Nanobody mutations against an avidin/streptavidin family protein, trial by trial

The target is an avidin/streptavidin family protein from Fulvivirgaceae bacterium BMA12, and the sequence shown may be one domain of it.

Target sequence: MELIGTWFNNQGYTLFIESSDNHTISGDFRFDTEKGQRRIPIEGVIAPNGKHTFSLLFSIHWSQYIASVDGYTHFCIQLTHESKGIAFDAHWIRHPDRPERKRLKKGILHFSKFDFKELSLN

Starting nanobody, the first baseline: QVQLVESGGSLVQPGGSLRLSCAASGRTLSGFTVGWFRQAPGKEREFVAAIPLALDLTNYADSAKGRFTLSRDNTKNTVYLQMNSLKPDDTAVYYCAAARRGRLLLSESDANYWGQGTQVTVSS

Every structure and every outcome here is computed, by comparing how a prediction model rates the interfaces, and none is measured. Residues are numbered sequentially along each chain.

1. In CDR1 of the nanobody, Arg27 to Tyr and Gly31 to Asp are made together. In the baseline, the Arg27 side chain hydrogen-bonds to the backbone of the target's Asn122 and packs against that residue, while Gly31 uses its own backbone to hydrogen-bond to the target's Gln11. Might the double variant be expected to bind the target more poorly? Yes, poorer binding is expected, and the baseline stays as it was. Tyr27 has no steady contact with the target, and Asp31 only grazes Gln11 and Leu119. Arg101 of the binder gains a hydrogen bond to the backbone of Asn10, which does not appear to make up the difference. The likely reason is the loss of two polar anchors, though the trial cannot say which matters more.

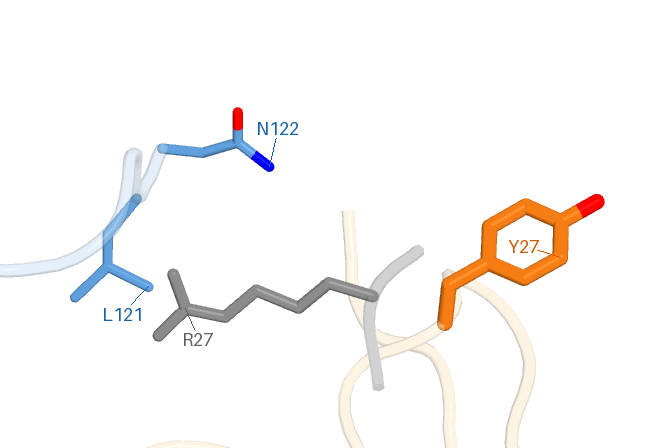
Close-up of Arg27 to Tyr, with the old side chain in gray, the new one in orange and the target's Leu121 and Asn122 in blue. Each close-up shows one of several predicted models, with close polar atoms joined by dashes; the text goes by what most predictions agree on, which may be fewer bonds.

2. Next come Phe32 to Arg in CDR1 and Ser107 to Arg in CDR3. Phe32 has no steady contact with the target, and Ser107 hydrogen-bonds to the target's Glu34. Would this variant outcompete the baseline for the target? Yes, plausibly it would, and it becomes the new baseline. The new contacts are modest: Arg32 lightly touches Gln11, and Arg107 lightly touches Thr33 and Glu34. Elsewhere, Arg101 now hydrogen-bonds to Gln11 and Leu105 packs on Phe31, while Arg27 loses its packing on Asn122 and Arg103 loses its backbone hydrogen bond to Tyr13. The binder's Asp110 also no longer sits close to the like-charged Glu34. A plausible reading is that added positive charge suits the acidic Glu34, but the two mutations are not separated.

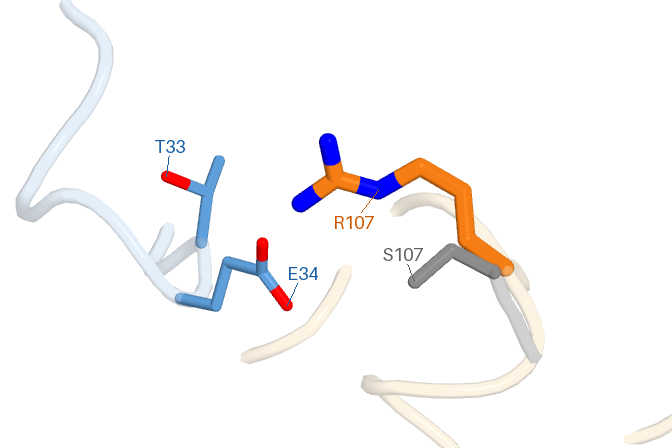
Close-up of Ser107 to Arg, with the target's Thr33 and Glu34 drawn.

3. Thr33 to Ser is a small change in CDR1, removing a single methyl group. Thr33 makes only slight contact with the target's Tyr13. What is the expected binding outcome relative to the baseline? Likely impaired, and by a large margin, so the baseline is kept. Ser33 has no steady contact with the target. In CDR3, Gly102 loses its backbone pairing with Asp32, Arg103 loses its packing on Thr33 of the target, and Arg101 packs on Gln11 instead of hydrogen-bonding to it. Arg107 does now pack on Glu34. The missing methyl may weaken support for CDR3, but so slight a contact does not by itself explain so large a predicted loss.

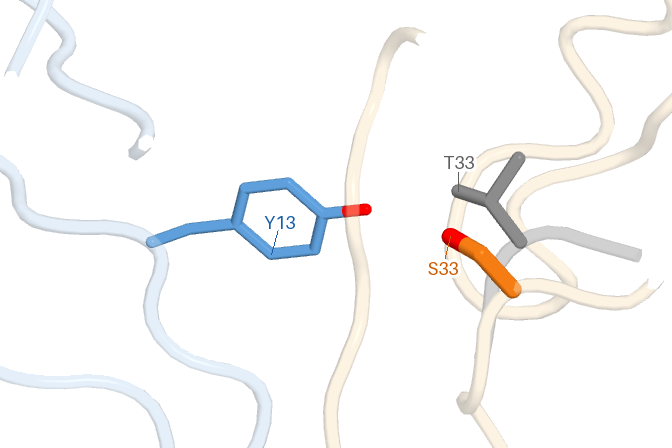
Close-up of Thr33 to Ser, with the target's Tyr13 drawn.

4. Asn59 to Asp, in CDR2, swaps a neutral side chain for a negatively charged one of similar size. Asn59 packs on the target's Val69. Might the Asp59 variant be expected to bind the target more poorly? No; it should bind better, and it is carried forward as the baseline. Asp59 keeps the packing on Val69 and adds a hydrogen bond to Ser68. In CDR3, Ser109 now also packs on Glu34. The gain plausibly comes from the acidic group making a good polar partner for the serine.

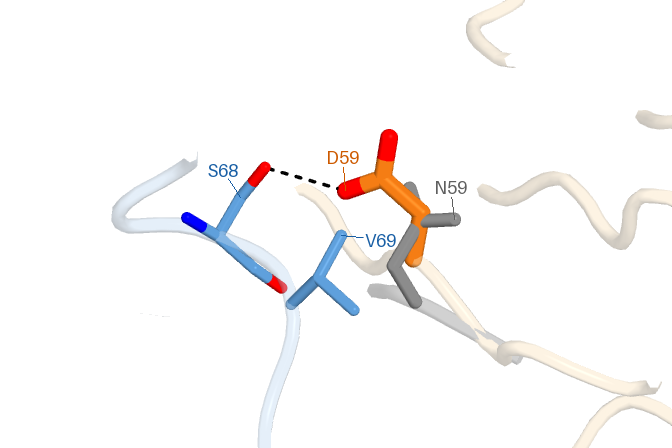
Close-up of Asn59 to Asp, with the target's Ser68 and Val69 drawn.

5. Leu57 to Ile in CDR2 is paired with Arg107 to Asn in CDR3. Leu57 packs on the target's Trp62 and Arg94, and Arg107 at this point makes only slight contact with Ser68. Would the pair outcompete the baseline for the target? No, plausibly it would lose, and heavily; the baseline does not change. Ile57 packs on Trp62, Val69 and Arg94, so its contacts look no poorer than before. Asn107 just reaches Glu34, and Ser109 loses its packing there. Removing a positive charge near Glu34 may contribute, but the contacts do not account for the size of the drop, and neither mutation can be blamed alone.

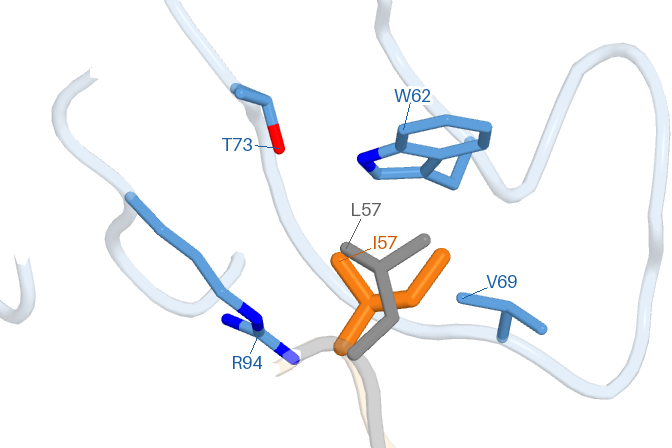
Close-up of Leu57 to Ile, with the target's Trp62, Val69, Thr73 and Arg94 drawn.

6. Arg27 to Tyr returns, this time with Thr58 to Pro in CDR2. Arg27 no longer has steady contact with the target in the current baseline, and Thr58 lightly touches Ser68, Val69 and Arg94. What is the expected binding outcome relative to the baseline? Likely improved, and the variant becomes the new baseline. Tyr27 still makes no steady contact, and Pro58 only brushes Val69 and Arg94. The notable gains are nearby: Asp56 forms a salt bridge with the target's Arg94, and Arg101 packs on Gln11. Proline is rigid, so it may help to hold CDR2 in a shape that favors the salt bridge, though the share owed to each mutation is unknown.

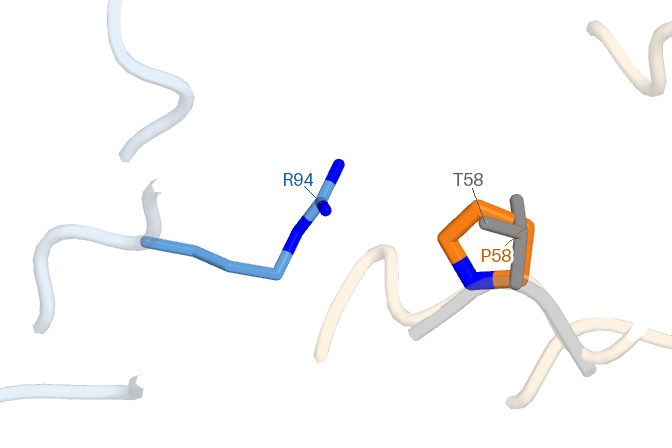
Close-up of Thr58 to Pro, with the target's Arg94 drawn.

7. Leu104 to Pro falls in CDR3. Leu104 packs on Tyr13, Phe31 and Trp62 of the target, a largely aromatic surface. Might the Pro104 variant be expected to bind the target more poorly? Yes, much poorer binding is expected, and the baseline stands. The model cannot place Pro104 with confidence, so no new contacts can be read from it. Proline is smaller than leucine and restricts the backbone, so it probably fills this greasy site badly.

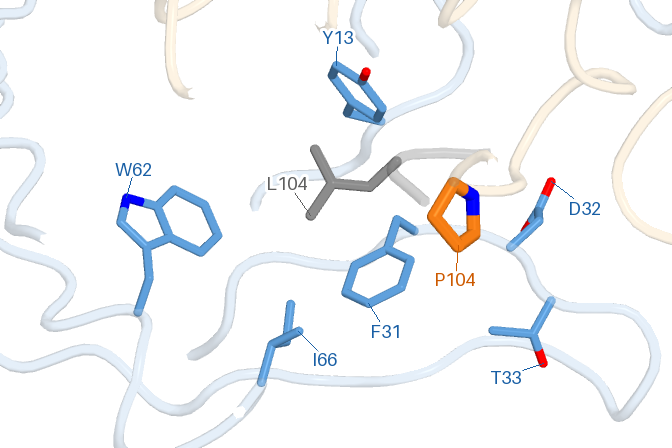
Close-up of Leu104 to Pro, laid onto the earlier design's pose, with the target's Tyr13, Phe31, Asp32, Thr33, Trp62 and Ile66 drawn.

8. One position along, Leu105 to Phe puts an aromatic ring where leucine packs on the target's Ile66. Would the Phe105 variant outcompete the baseline for the target? No, plausibly it would lose, and the baseline is retained. Phe105 actually touches more of the target, packing on Phe31, Ile66 and Val69. Meanwhile Leu55 in CDR2 loses its packing on Trp62. The larger ring may gain contact locally while disturbing the fit next door.

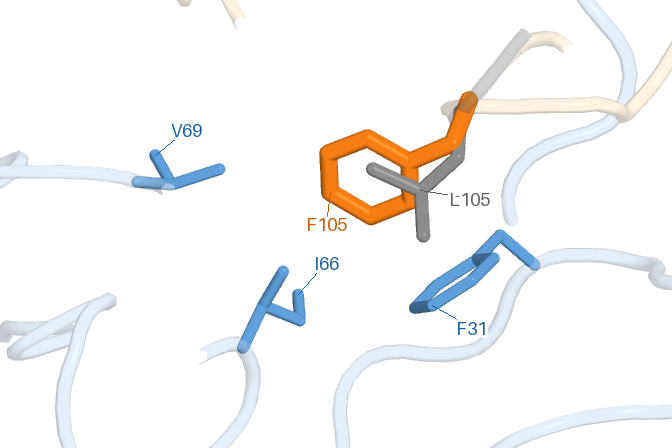
Close-up of Leu105 to Phe, with the target's Phe31, Ile66 and Val69 drawn.

9. Ala54 to Val enlarges a small CDR2 side chain. Ala54 hydrogen-bonds through its backbone to the target's Trp92. What is the expected binding outcome relative to the baseline? Likely impaired, by a wide margin, so the baseline is unchanged. Val54 has no reliable position in the model, and the backbone hydrogen bond can no longer be counted on. The bulkier, branched side chain is probably too large for this spot.

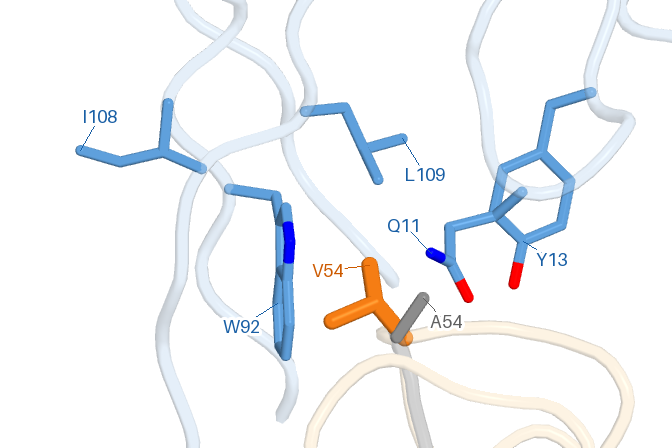
Close-up of Ala54 to Val, with the target's Gln11, Tyr13, Trp92, Ile108 and Leu109 drawn.

10. Pro52 to Phe in CDR2 is combined with Leu104 to Pro in CDR3. Pro52 lightly touches the target's Tyr13, while Leu104 packs on Tyr13, Phe31 and Trp62. Might this double variant be expected to bind the target more poorly? Yes, far poorer binding is expected, and the baseline holds. Neither Phe52 nor Pro104 is placed with confidence. The loss of leucine's greasy packing could be enough, given the earlier result for Pro104 alone, so this trial says little about position 52.

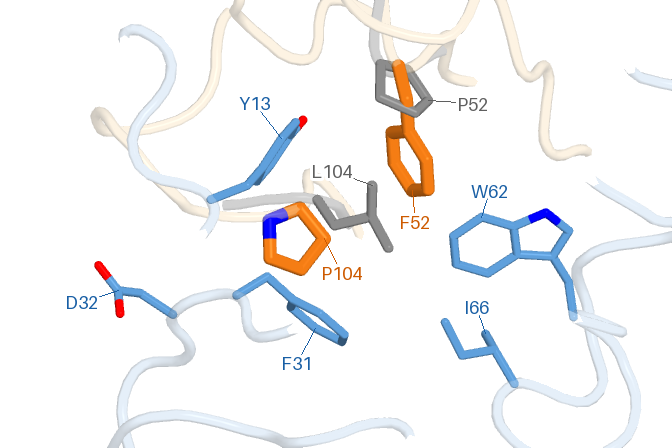
Close-up of Leu104 to Pro and Pro52 to Phe, laid onto the earlier design's pose, with the target's Tyr13, Phe31, Asp32, Trp62 and Ile66 drawn.

11. Arg100 to His changes a CDR3 residue that has no steady contact with the target. Would the His100 variant outcompete the baseline? Plausibly not; the two look evenly matched, and the baseline is kept. His100 makes no steady contact either, though Arg103 gains a backbone hydrogen bond to the target's Tyr13. A side chain that does not engage the target probably has little to lose when it is replaced.

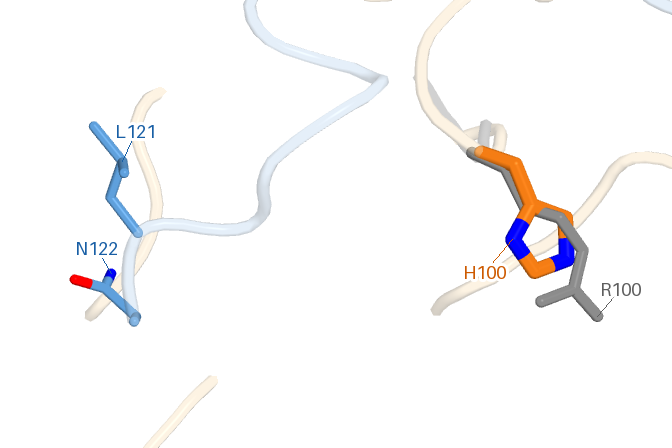
Close-up of Arg100 to His, with the target's Leu121 and Asn122 drawn.

12. Pro52 to Phe is now tried alone. As before, Pro52 makes only light contact with the target's Tyr13. What is the expected binding outcome relative to the baseline? Likely impaired, again by a large margin, and the baseline remains. Phe52 finds no steady contact with the target, and Asp56, in the same loop, loses its packing on Trp92. The large ring seems to disturb CDR2 without earning a contact of its own.

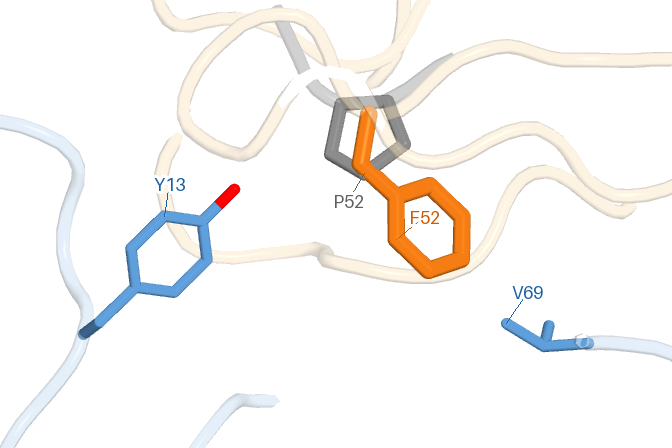
Close-up of Pro52 to Phe, with the target's Tyr13 and Val69 drawn.

13. Asp59 to Ser in CDR2 is joined by Arg103 to Lys in CDR3. Asp59 hydrogen-bonds to the target's Ser68 and packs on Val69, and Arg103 packs on Asp32 and Thr33. Might the double variant be expected to bind the target more poorly? Yes, much poorer binding is expected, and the baseline stays in place. Ser59 packs on Ser68 but loses the hydrogen bond and the Val69 packing. Lys103 still packs on Asp32 and gains a backbone hydrogen bond to Tyr13. Ala54 now packs on Gln11, Asp56 packs on the target's Lys105, and Arg107 forms a salt bridge with Glu34. Losing the acidic group at 59 is a likely factor, but the two mutations are not separated.

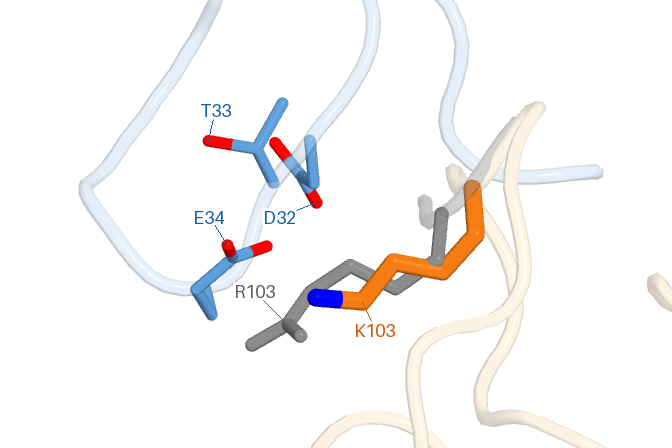
Close-up of Arg103 to Lys, with the target's Asp32, Thr33 and Glu34 drawn.

14. Arg103 to Thr and Leu105 to Phe both fall in CDR3. Arg103 packs on the target's Asp32 and Thr33, and Leu105 packs on Ile66. Would this variant outcompete the baseline for the target? No, plausibly it would lose by a wide margin, and the baseline is not replaced. Thr103 keeps only a backbone hydrogen bond to Tyr13, while Phe105 packs on Phe31 and Ile66. Leu55 loses Trp62, and Asp56 loses its salt bridge with Arg94. Asp110 hydrogen-bonds to the backbone of Glu34 but brings like charges close together. Phe105 alone is already predicted to be worse, and losing a positive charge beside Asp32 may deepen the drop.

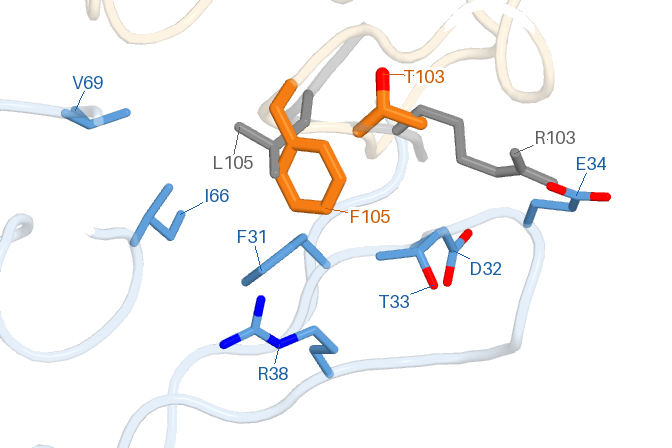
Close-up of Leu105 to Phe and Arg103 to Thr, with the target's Phe31, Asp32, Thr33, Glu34, Arg38, Ile66 and Val69 drawn.

15. Leu105 to Phe appears once more, with Asp110 to Thr, also in CDR3. Leu105 packs on the target's Ile66, and Asp110 has no steady contact. What is the expected binding outcome relative to the baseline? Likely impaired, and strongly so; the baseline carries on. Phe105 packs on Phe31, Ile66 and Val69, Thr110 packs on Glu34, and Arg103 gains hydrogen bonds to Tyr13 and Thr33. Against that, Leu55 loses Trp62, and Asp56 loses both Trp92 and its salt bridge with Arg94, packing on the target's Lys105 instead. The damage in CDR2 probably outweighs the new CDR3 contacts.

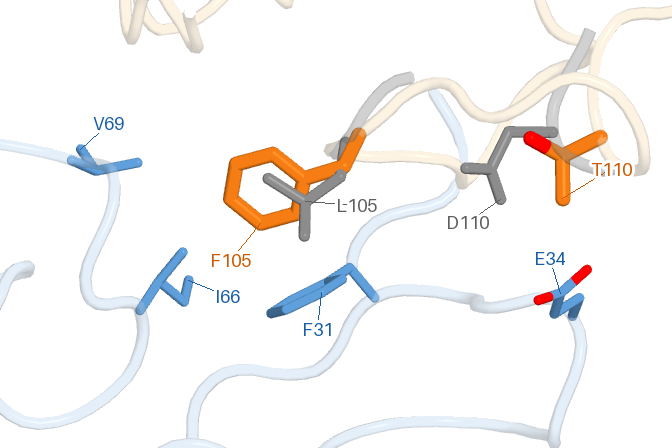
Close-up of Leu105 to Phe and Asp110 to Thr, with the target's Phe31, Glu34, Ile66 and Val69 drawn.

16. Pro52 to Phe in CDR2 is paired with Ser109 to Arg in CDR3. Pro52 lightly touches the target's Tyr13, and Ser109 both hydrogen-bonds to and packs on Glu34. Might the pair be expected to bind the target more poorly? Yes, far poorer binding is expected, and the baseline is left as it is. Phe52 does pack on Tyr13 this time, and Arg109 packs on Glu34 but without the hydrogen bond. Arg32 hydrogen-bonds to Gln11, and Asp56 forms a salt bridge with the target's Lys105. Phe52 alone is already predicted to be harmful, so the effect of Arg109 stays unresolved.

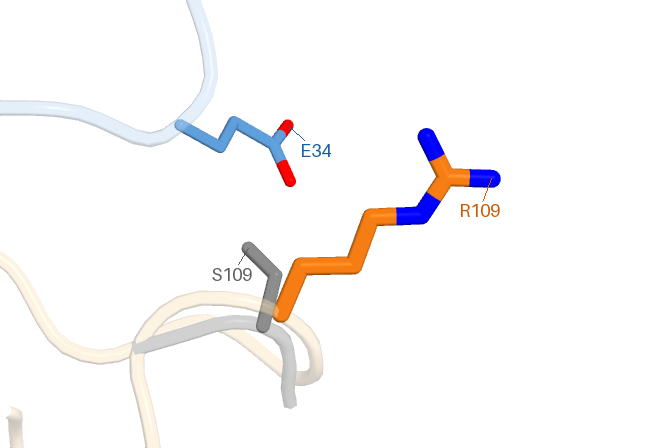
Close-up of Ser109 to Arg, with the target's Glu34 drawn.

Which design is the overall best? It is the one from the sixth trial, which carries Arg27 to Tyr, Phe32 to Arg, Thr58 to Pro, Asn59 to Asp and Ser107 to Arg, and is predicted to bind far better than the start.

Final nanobody: QVQLVESGGSLVQPGGSLRLSCAASGYTLSGRTVGWFRQAPGKEREFVAAIPLALDLPDYADSAKGRFTLSRDNTKNTVYLQMNSLKPDDTAVYYCAAARRGRLLLRESDANYWGQGTQVTVSS

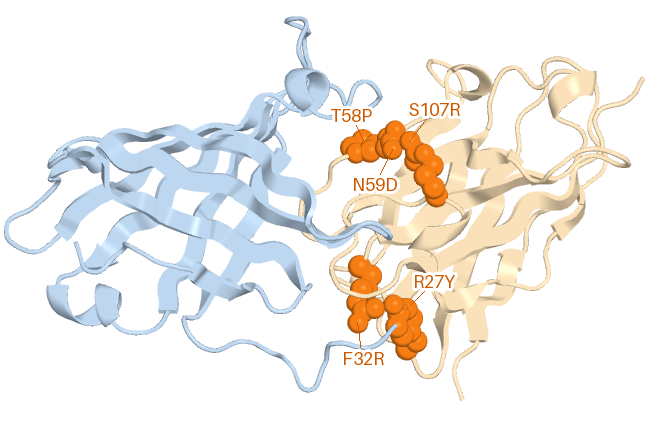
The whole final complex, with the target in pale blue, the binder in pale orange and the side chains that differ from the start as orange spheres.

What, then, does this target want from a binder? The predictions favor a greasy center with polar contacts around it. Leu104 should stay a bulky, flexible hydrophobic residue against Tyr13, Phe31 and Trp62, because proline there is predicted to be very costly. Leucine also suits position 105, beside Ile66: phenylalanine touches more but fares worse alone and in both pairings. Leu55 and Leu57 supply further greasy packing around Trp62, though isoleucine at 57 was never tested alone.

Around that center, charge and polarity matter. An acidic residue at 59 is favored for Ser68, and Asp56 appears valuable for reaching Arg94. Arg103 lies against Asp32, where a positive charge makes sense, although its replacements came only in pairs. Near Glu34, the predictions lean toward arginine at 107 and serine at 109, again without a clean test of either.

Some positions mainly need to be left undisturbed. Position 54 favors a small alanine, position 52 favors proline over a large ring, and Thr33 is predicted to matter more than its slight contact suggests. Position 100 looks tolerant, at least of histidine. The broader lesson is to avoid judging a mutation by its new contacts alone, since several variants gain contacts locally and are still predicted to bind worse.